# Nanobody variants against anti-sigma F factor

The starting design is a nanobody (VHH) that lies across a helical face and an adjoining strand of anti-sigma F factor from *Geobacillus stearothermophilus*. All structures are computed models, so every binding effect is a prediction rather than a measurement.

Target sequence: MRNEMHLQFSARSENESFARVTVAAFVAQLDPTTDELTEIKTVVSEAVTNAIIHGYNNDPNGIVSISVIIEDGVVHLTVRDEGVGIPDIEEARQPLFTTKPELERSGMGFTIMENFMDEVIVESEVNKGTTVYLKKAYCEKQTLCN

Starting design: EVQLLESGGGEVQPGGSLRLSCAASGFTISDYWMSWYRQAPGKQREWVSVINRGGGTVYAESVKGRFTISRDNAKNTLYLQMSSLRAEDTAVYYCVRIDDPDTGTRISASLYWGQGTLVTVKP

Computed backbone of the complex, before any changes:
Amino acid sequence: MRNEMHLQFSARSENESFARVTVAAFVAQLDPTTDELTEIKTVVSEAVTNAIIHGYNNDPNGIVSISVIIEDGVVHLTVRDEGVGIPDIEEARQPLFTTKPELERSGMGFTIMENFMDEVIVESEVNKGTTVYLKKAYCEKQTLCN
Amino acid sequence: EVQLLESGGGEVQPGGSLRLSCAASGFTISDYWMSWYRQAPGKQREWVSVINRGGGTVYAESVKGRFTISRDNAKNTLYLQMSSLRAEDTAVYYCVRIDDPDTGTRISASLYWGQGTLVTVKP
């Protein structure tokens, strides 16, 4: 079974909840547990906040793009910006690292994403933007869980 | 008491159109995120579309450009206008109220489902 959803929105902080709730409604078709739904909402919040704050510095002319594909119980989530990019991805993935400590106290959230997702891939180039790919297999009770 | 009553389903030829309605009672439809889901026989439930409190809409890629979610706040009714219907659109369609998914851990317990209305696209 495959389903797919795409959305784009301006890099304004109020659009983070739009993205998070929309992705949660989409993933709810898999009947996730309460914890699983909380985890995906958190991951979306972190990835979108990175695009808005670190990618675009809240410039409302910036566009954040989200693609979510469900295939055979597996969620493939992509969050993309065309902002300033991340010069050193390994540094950015360290706990509590942030380029904006006055706006964000828990780092860029990659540790959180890595804890909740099965796979996190970050592609970024300075002045071209960042794409975060996130993958999580959700259990159907008989098929996907051990 | 919260109730969601879908109507407007039926049989239609490929390429045809239908408008589904969901009459809501016990709450004000514009205070909530509202959604359509569908389930074909023997298949898993599939998300179709959502409309937020402010009227913003998002669609599954498979229906984008063919389906339009909307609401009439005066009639307290949610709609799904379906056009260019295909055989794969055959399903029971459910109107769903989403109780503030931002409260996190209760999203599955906070989904209020209608009874469903059957749409059959005949070959």

Numbering is sequential along each chain and follows no antibody scheme. Binder Trp33 in CDR1 and Val58 in CDR2 meet target Phe18 and Thr22. Framework Tyr37 and Trp47 lie against target Gln29, and the backbone of binder Glu61 pairs with that of target Glu4. CDR3 reaches target Arg20, Leu37 and Lys41.

Each round makes substitutions in the template, the best binder so far.

## The CDR2 edge and the CDR3 loop

Round 1 combines Asn52Trp in CDR2 with Gly104Thr in CDR3. The asparagine grazes target Phe18, and the glycine has no stable contact. The pair likely leaves predicted complex formation unaffected and is not kept. The new tryptophan rests on target Phe18, but the pose shifts and binder Trp33 loses that ring, so one aromatic contact may simply replace another.

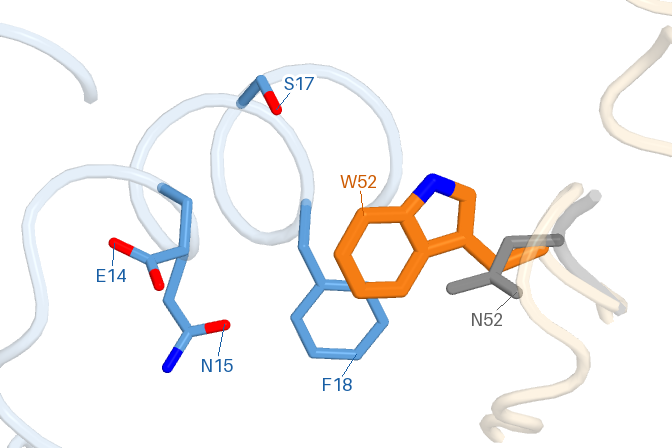
Asn52Trp is shown with the old side chain in gray, the new one in orange, and target Glu14, Asn15, Ser17 and Phe18 in blue. The close-ups each come from a single predicted structure, whose polar contacts are dashed; the text goes by what most predictions agree on, which may be fewer bonds.

Round 2 makes Ser108Gly in CDR3, where the serine brushes target Leu37. What this produces is tighter predicted binding, and the variant becomes the template. The glycine only skims target Thr34 and Thr38, so contacts do not explain the gain. Its backbone freedom may help the loop settle.

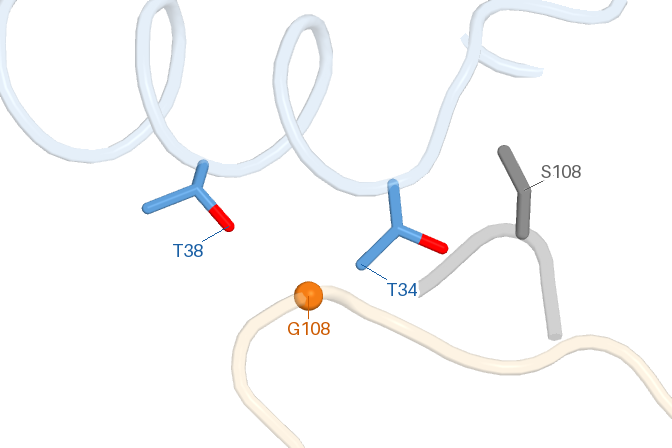
Ser108Gly is shown near target Thr34 and Thr38, with the old binder laid onto the new pose.

Round 3 makes Thr105Ser and Arg106Ala at CDR3 positions with no lasting target contact. The main point is that the pair leaves the modelled interaction about the same, and the template stays. Neither new residue engages the target, suggesting that the arginine's charge is dispensable.

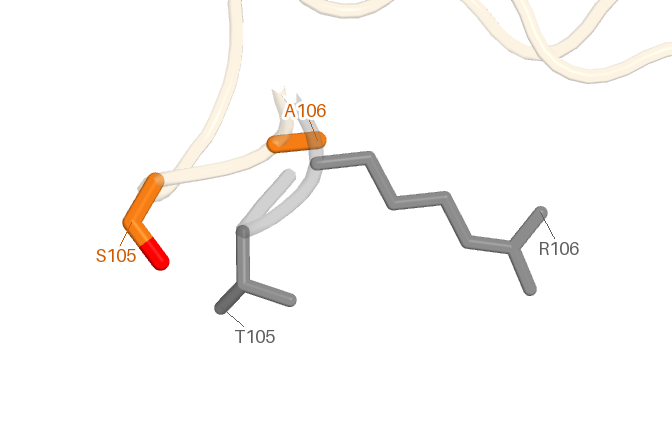
Thr105Ser and Arg106Ala are shown with no target residue close enough to draw.

Round 4 combines Arg106Ala, Ile107Gly, Ala109Ile and Leu111Phe in CDR3. The arginine has no partner, the isoleucine rests on target Thr38, the alanine grazes target Leu37 and Lys41, and the leucine grazes target Ala28. The set is a large gain for predicted binding and becomes the template.

Binder Ile109 now packs against target Leu37 and Lys41, and binder Phe111 against target Ala28 and Leu37. The backbone of binder Gly107 hydrogen-bonds to target Lys41. Binder Ala106 stays free, while neighboring Thr105 settles on target Lys41 and Thr42. Larger nonpolar side chains plausibly cover the helices better, though no single substitution can be credited.

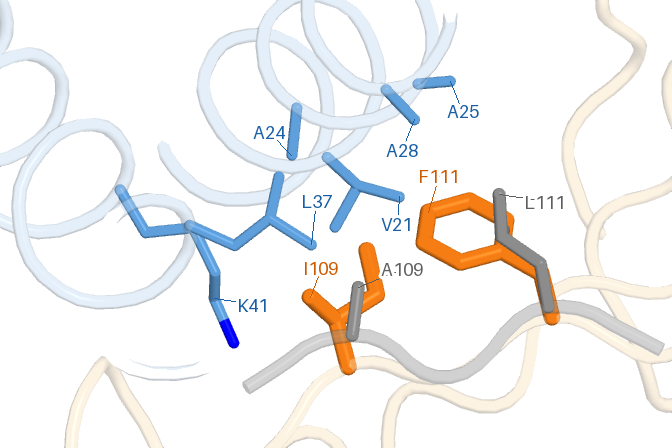
Ala109Ile and Leu111Phe are shown with target Val21, Ala24, Ala25, Ala28, Leu37 and Lys41.

Round 5 pairs Thr103Asp, at a CDR3 position without contacts, with Thr105Ser, which replaces the threonine on target Lys41 and Thr42. In summary, the prediction is a neutral change, and neither is kept. Neither new residue holds a contact, so the lost threonine packing appears to matter little.

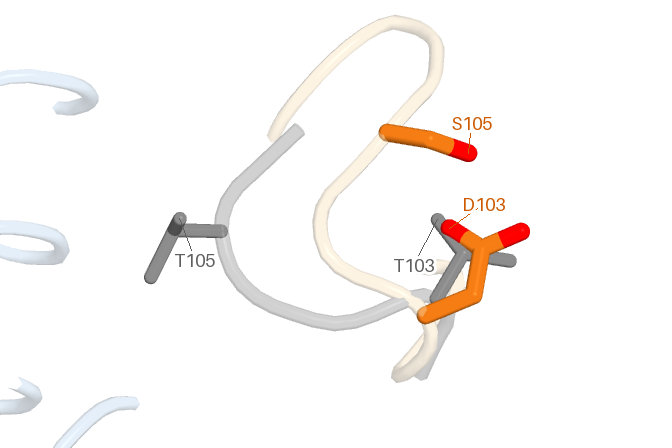
Thr105Ser and Thr103Asp are shown with the old binder laid onto the new pose and no target residue in range.

## The surface around target Phe18 and Arg20

Round 6 makes Tyr59Ile in CDR2 and Asp102Tyr in CDR3. The original tyrosine brushes target Glu4 and Met5, and the aspartate forms a salt bridge with target Arg20. The binder's predicted hold remains about as it was, and the template is unchanged. The isoleucine grazes target Met5, while the new tyrosine lies against target Arg20, perhaps compensating for the lost charge pair.

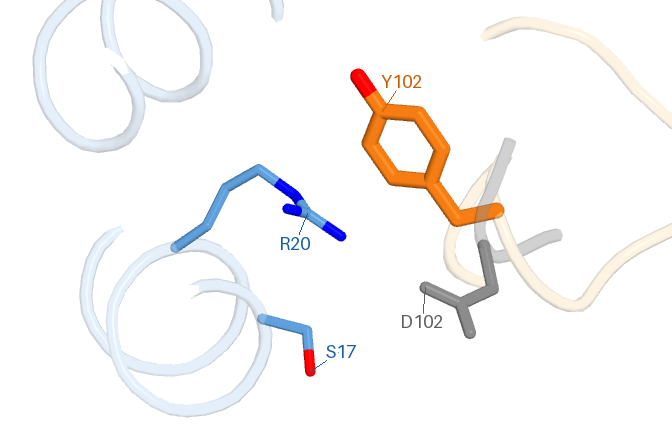
Asp102Tyr is shown with target Ser17 and Arg20.

Round 7 makes Val58Tyr and Thr105Tyr. The valine sits on target Phe18 and Thr22, and the threonine on target Lys41 and Thr42. The pair is predicted to strongly disfavor complex formation and is dropped. No reliable pose emerges, so new contacts cannot be assigned. A ring may be too bulky for the valine's site, but either substitution could be responsible.

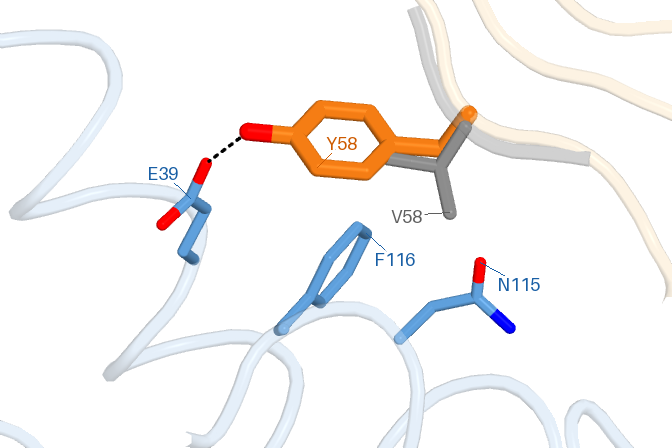
Val58Tyr is shown near target Glu39, Asn115 and Phe116, with the old binder laid onto the new pose.

Round 8 combines Val58Ala, Thr105Ser, Ala106Gly and Phe111Leu. The valine and threonine sit as just described, the alanine is free, and the phenylalanine covers target Ala28 and Leu37. What the set produces is essentially unaltered predicted binding, and it is not kept. All four smaller residues touch the target only lightly. New backbone hydrogen bonds from CDR3 to target Arg20 and Thr38 may offset the reduced packing.

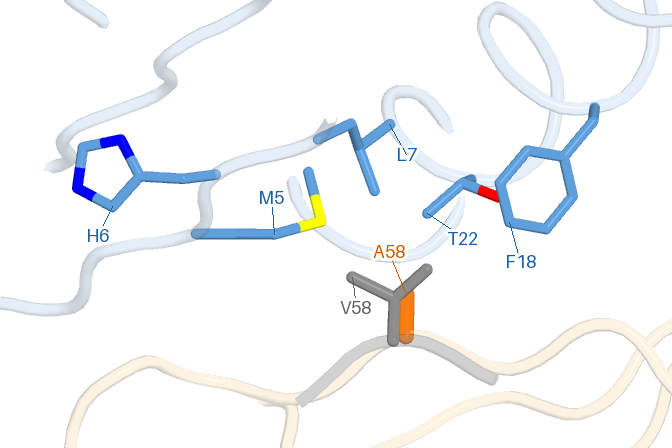
Val58Ala is shown with target Met5, His6, Leu7, Phe18 and Thr22.

Round 9 makes Pro101Asp and Thr103Asp in CDR3, where neither residue steadily touches the target. The thing to know is that the pair slightly strengthens the predicted interaction, and both are carried forward. Binder Asp101 just reaches target Arg20, while binder Asp103 stays free. Added negative charge may suit this basic patch, although direct contacts explain little.

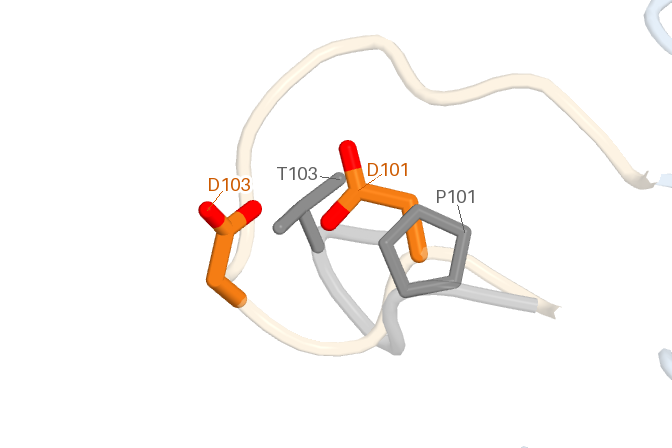
Pro101Asp and Thr103Asp are shown with no target residue close enough to draw.

Round 10 combines Trp33Val, Tyr59Gln, Ile98Leu and Asp100Trp. The template's tryptophan covers target Phe18 and Val21, and its tyrosine brushes target Glu4 and Met5. In CDR3, the isoleucine grazes target Val21 and Ala25, while the aspartate rests on target Val21 and forms salt bridges with target Arg20 and Lys41. The set is a large loss for predicted binding and is discarded.

The valine keeps only target Val21, the glutamine skims target Met5, and the leucine presses on target Ala25. The new tryptophan spreads over target Arg20, Val21, Ala24 and Lys41 but cannot pair with their charges. The lost salt bridges are a plausible cause, as is the altered shape at binder position 98.

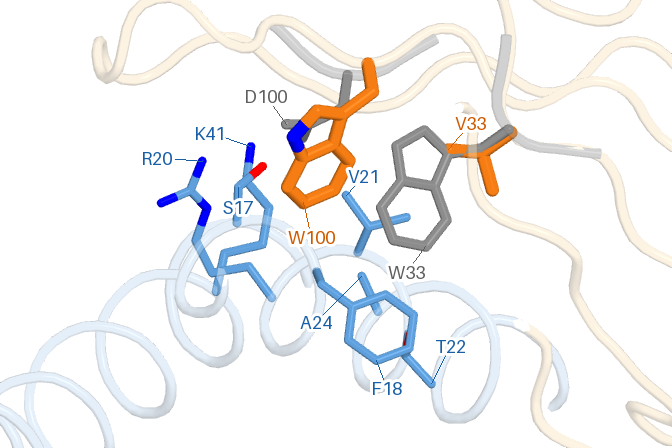
Asp100Trp and Trp33Val are shown with target residues including Phe18, Arg20, Val21 and Lys41.

Round 11 combines Trp33Val, Tyr59Thr, Asp100Glu and Asp102Phe. The first three positions start with the same contacts as in round 10, and binder Asp102 grazes target Arg20. Overall, the computed change is neutral, and the template stays. The glutamate preserves both salt bridges, the valine rests on target Val21, and the threonine and phenylalanine have no steady partners. Trp33Val alone therefore seems unlikely to explain round 10.

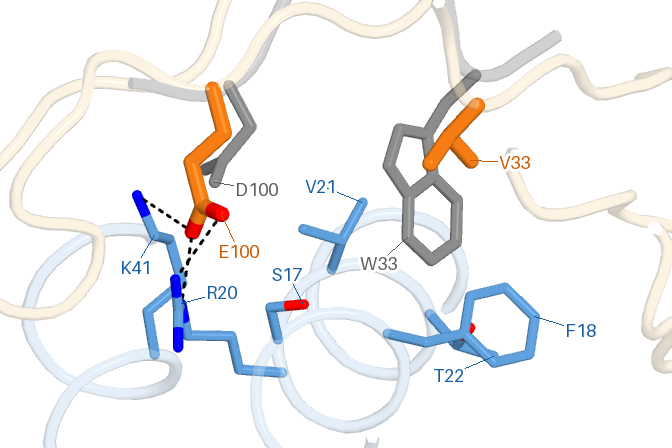
Asp100Glu and Trp33Val are shown with target residues including Phe18, Arg20, Val21 and Lys41.

Round 12 makes Gly56Ile at a CDR2 position with no stable target contact. It leaves the binder's predicted hold about as it was and is not adopted. The isoleucine reaches target Phe18, but binder Ile109 loses target Lys41, and the salt bridge to target Arg20 passes from binder Asp100 to Asp102. These changes may cancel.

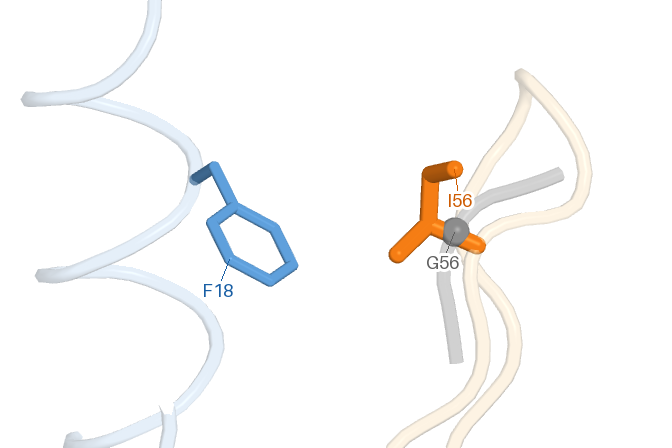
Gly56Ile is shown with target Phe18.

Round 13 makes Tyr59Phe, removing the hydroxyl from a ring that brushes target Glu4 and Met5. This likely leaves modelled complex formation unaffected, and the template is retained. The phenylalanine keeps the same light contacts, suggesting that the hydroxyl contributes little.

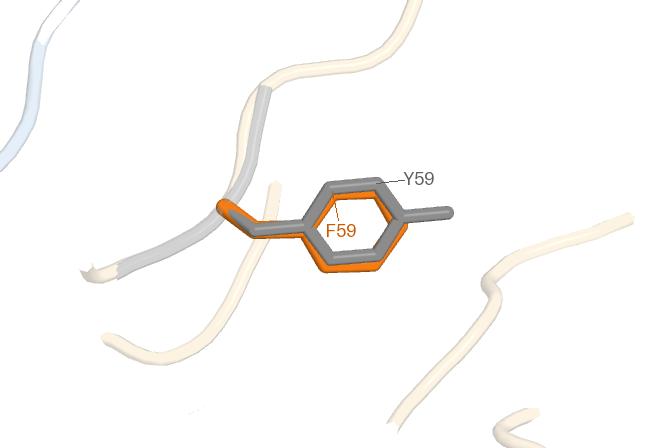
Tyr59Phe is shown with no target residue in drawing range.

## The helices beneath CDR3 and the strand beside CDR2

Round 14 makes Ile109Ala, shortening the side chain that lies on target Leu37 and Lys41. The result is largely unaltered predicted binding, and the template keeps isoleucine. The alanine only grazes those residues, while the backbones of binder Asp101 and Gly104 gain hydrogen bonds to target Arg20. The isoleucine alone thus seems not to account for the gain in round 4.

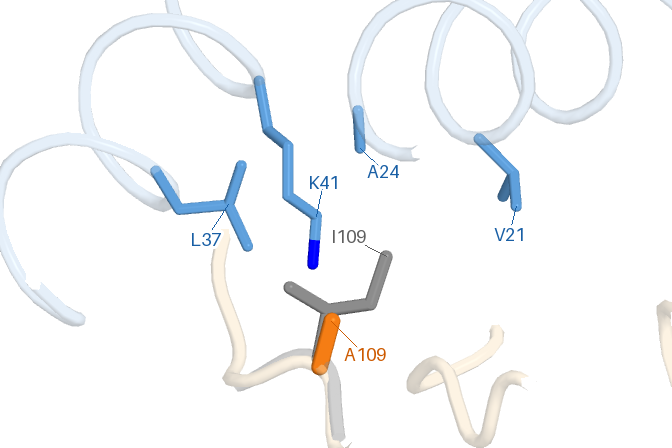
Ile109Ala is shown with target Val21, Ala24, Leu37 and Lys41.

Round 15 combines Asp100Pro, Ala106Ile, Ile109Ala and Phe111Leu. The aspartate bridges target Arg20 and Lys41, the alanine is free, and the isoleucine and phenylalanine share target Leu37. The key point is that the set greatly weakens the predicted interaction, so it is dropped. The model gives no dependable pose. Proline removes the charge and constrains the backbone, which may be too costly when nonpolar packing is also trimmed, but these effects cannot be separated.

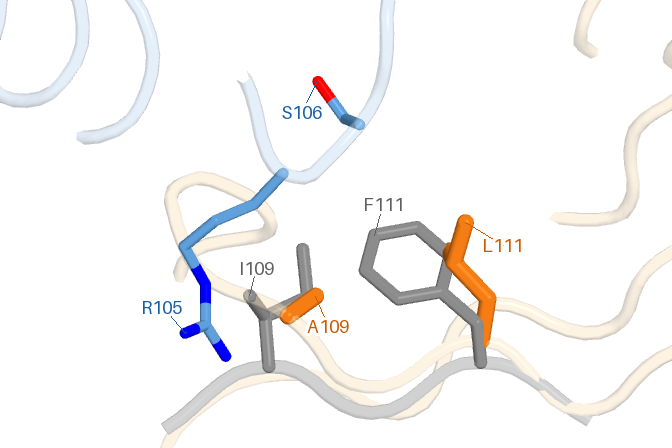
Phe111Leu and Ile109Ala are shown near target Arg105 and Ser106, with the old binder laid onto the new pose.

Round 16 pairs Tyr59Phe with Ile98Ala. The tyrosine lightly touches target Glu4 and Met5, as the isoleucine does target Val21 and Ala25. The pair is a large loss for predicted binding and is not kept. The phenylalanine retains its light contacts, while the alanine loses touch with the target. Because Tyr59Phe alone is neutral, Ile98Ala is the likely cause. The isoleucine's sparse contacts do not explain so large an effect, and it may instead support the shape of CDR3.

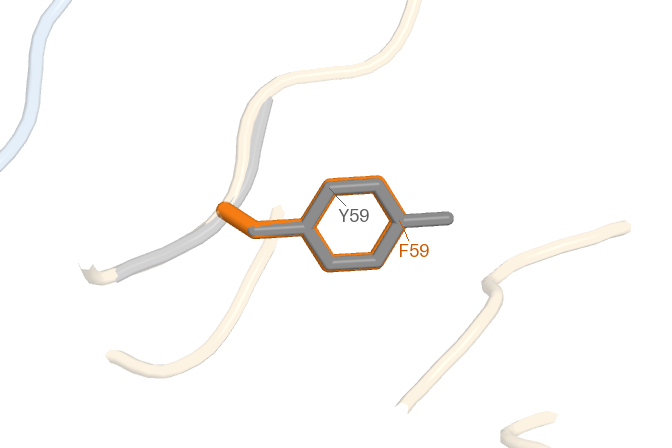
Tyr59Phe is shown with no target residue near enough to draw.

Round 17 makes Gly107Trp where the binder backbone hydrogen-bonds to target Lys41. In short, the change is predicted to be neutral, and the template stands. The tryptophan keeps that bond and adds no packing, so the backbone appears to supply the contact here.

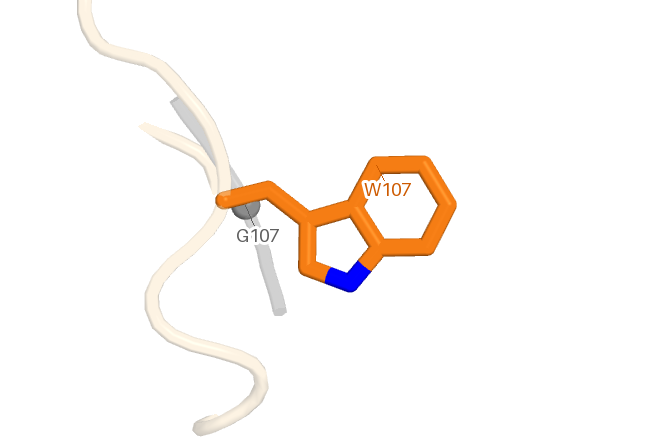
Gly107Trp is shown with no target residue in drawing range.

Round 18 combines Val58His, Tyr59Leu, Asp101Glu and Gly107Met. The valine sits on target Leu7, Phe18 and Thr22, and the tyrosine brushes target Glu4 and Met5. The aspartate grazes target Arg20, and the glycine backbone bonds to target Lys41. The set leaves the predicted hold far looser than the template's and is discarded.

The histidine lies on target Met5, Leu7 and Thr22 and hydrogen-bonds to the backbone of target His6, but loses target Phe18. The leucine skims target Met5, the glutamate skims target Lys41, and the methionine backbone bonds to target Thr38. As in round 7, a polar ring may fit poorly in the valine's largely nonpolar site, though neither round isolates it.

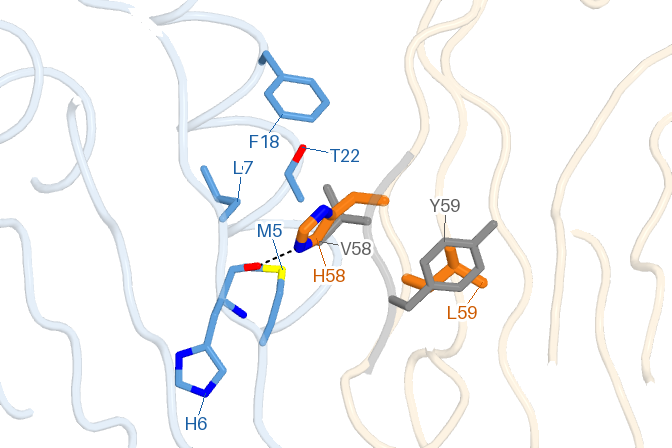
Val58His and Tyr59Leu are shown with target Met5, His6, Leu7, Phe18 and Thr22.

## The whole interface

The best design is the round 9 template, whose predicted binding is far better than that of the start. It carries Pro101Asp, Thr103Asp, Arg106Ala, Ile107Gly, Ser108Gly, Ala109Ile and Leu111Phe, and its interface is modelled with confidence.

Final design: EVQLLESGGGEVQPGGSLRLSCAASGFTISDYWMSWYRQAPGKQREWVSVINRGGGTVYAESVKGRFTISRDNAKNTLYLQMSSLRAEDTAVYYCVRIDDDDDGTAGGISFYWGQGTLVTVKP

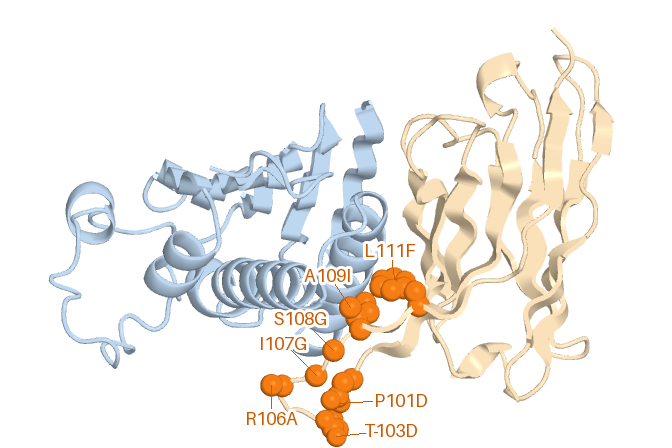
The final complex is shown with the target in pale blue, the binder in pale orange, and side chains that differ from the start as orange spheres.

The predictions favor a binder that covers the target's nonpolar helical face and places an acid between target Arg20 and Lys41. Aspartate or glutamate at binder position 100 supplies that charge. Elsewhere in CDR3, they favor isoleucine at 98, glycine at 108 and, slightly, the aspartate pair at 101 and 103. A backbone hydrogen bond from binder position 107 and large nonpolar side chains at 109 and 111 are favored as a group, although each of these positions tolerates some change.

Outside CDR3, a small nonpolar residue at binder position 58 suits the site by target Phe18 and Thr22. Framework Tyr37, Trp47 and Glu61 provide aromatic packing and hydrogen bonds in the models, but are never varied. Extra bulk at binder positions 52 or 56 brings no predicted benefit. The predictions argue against shrinking binder Ile98 and, less certainly because other substitutions accompany them, against placing a polar ring at 58 or removing the acid at 100.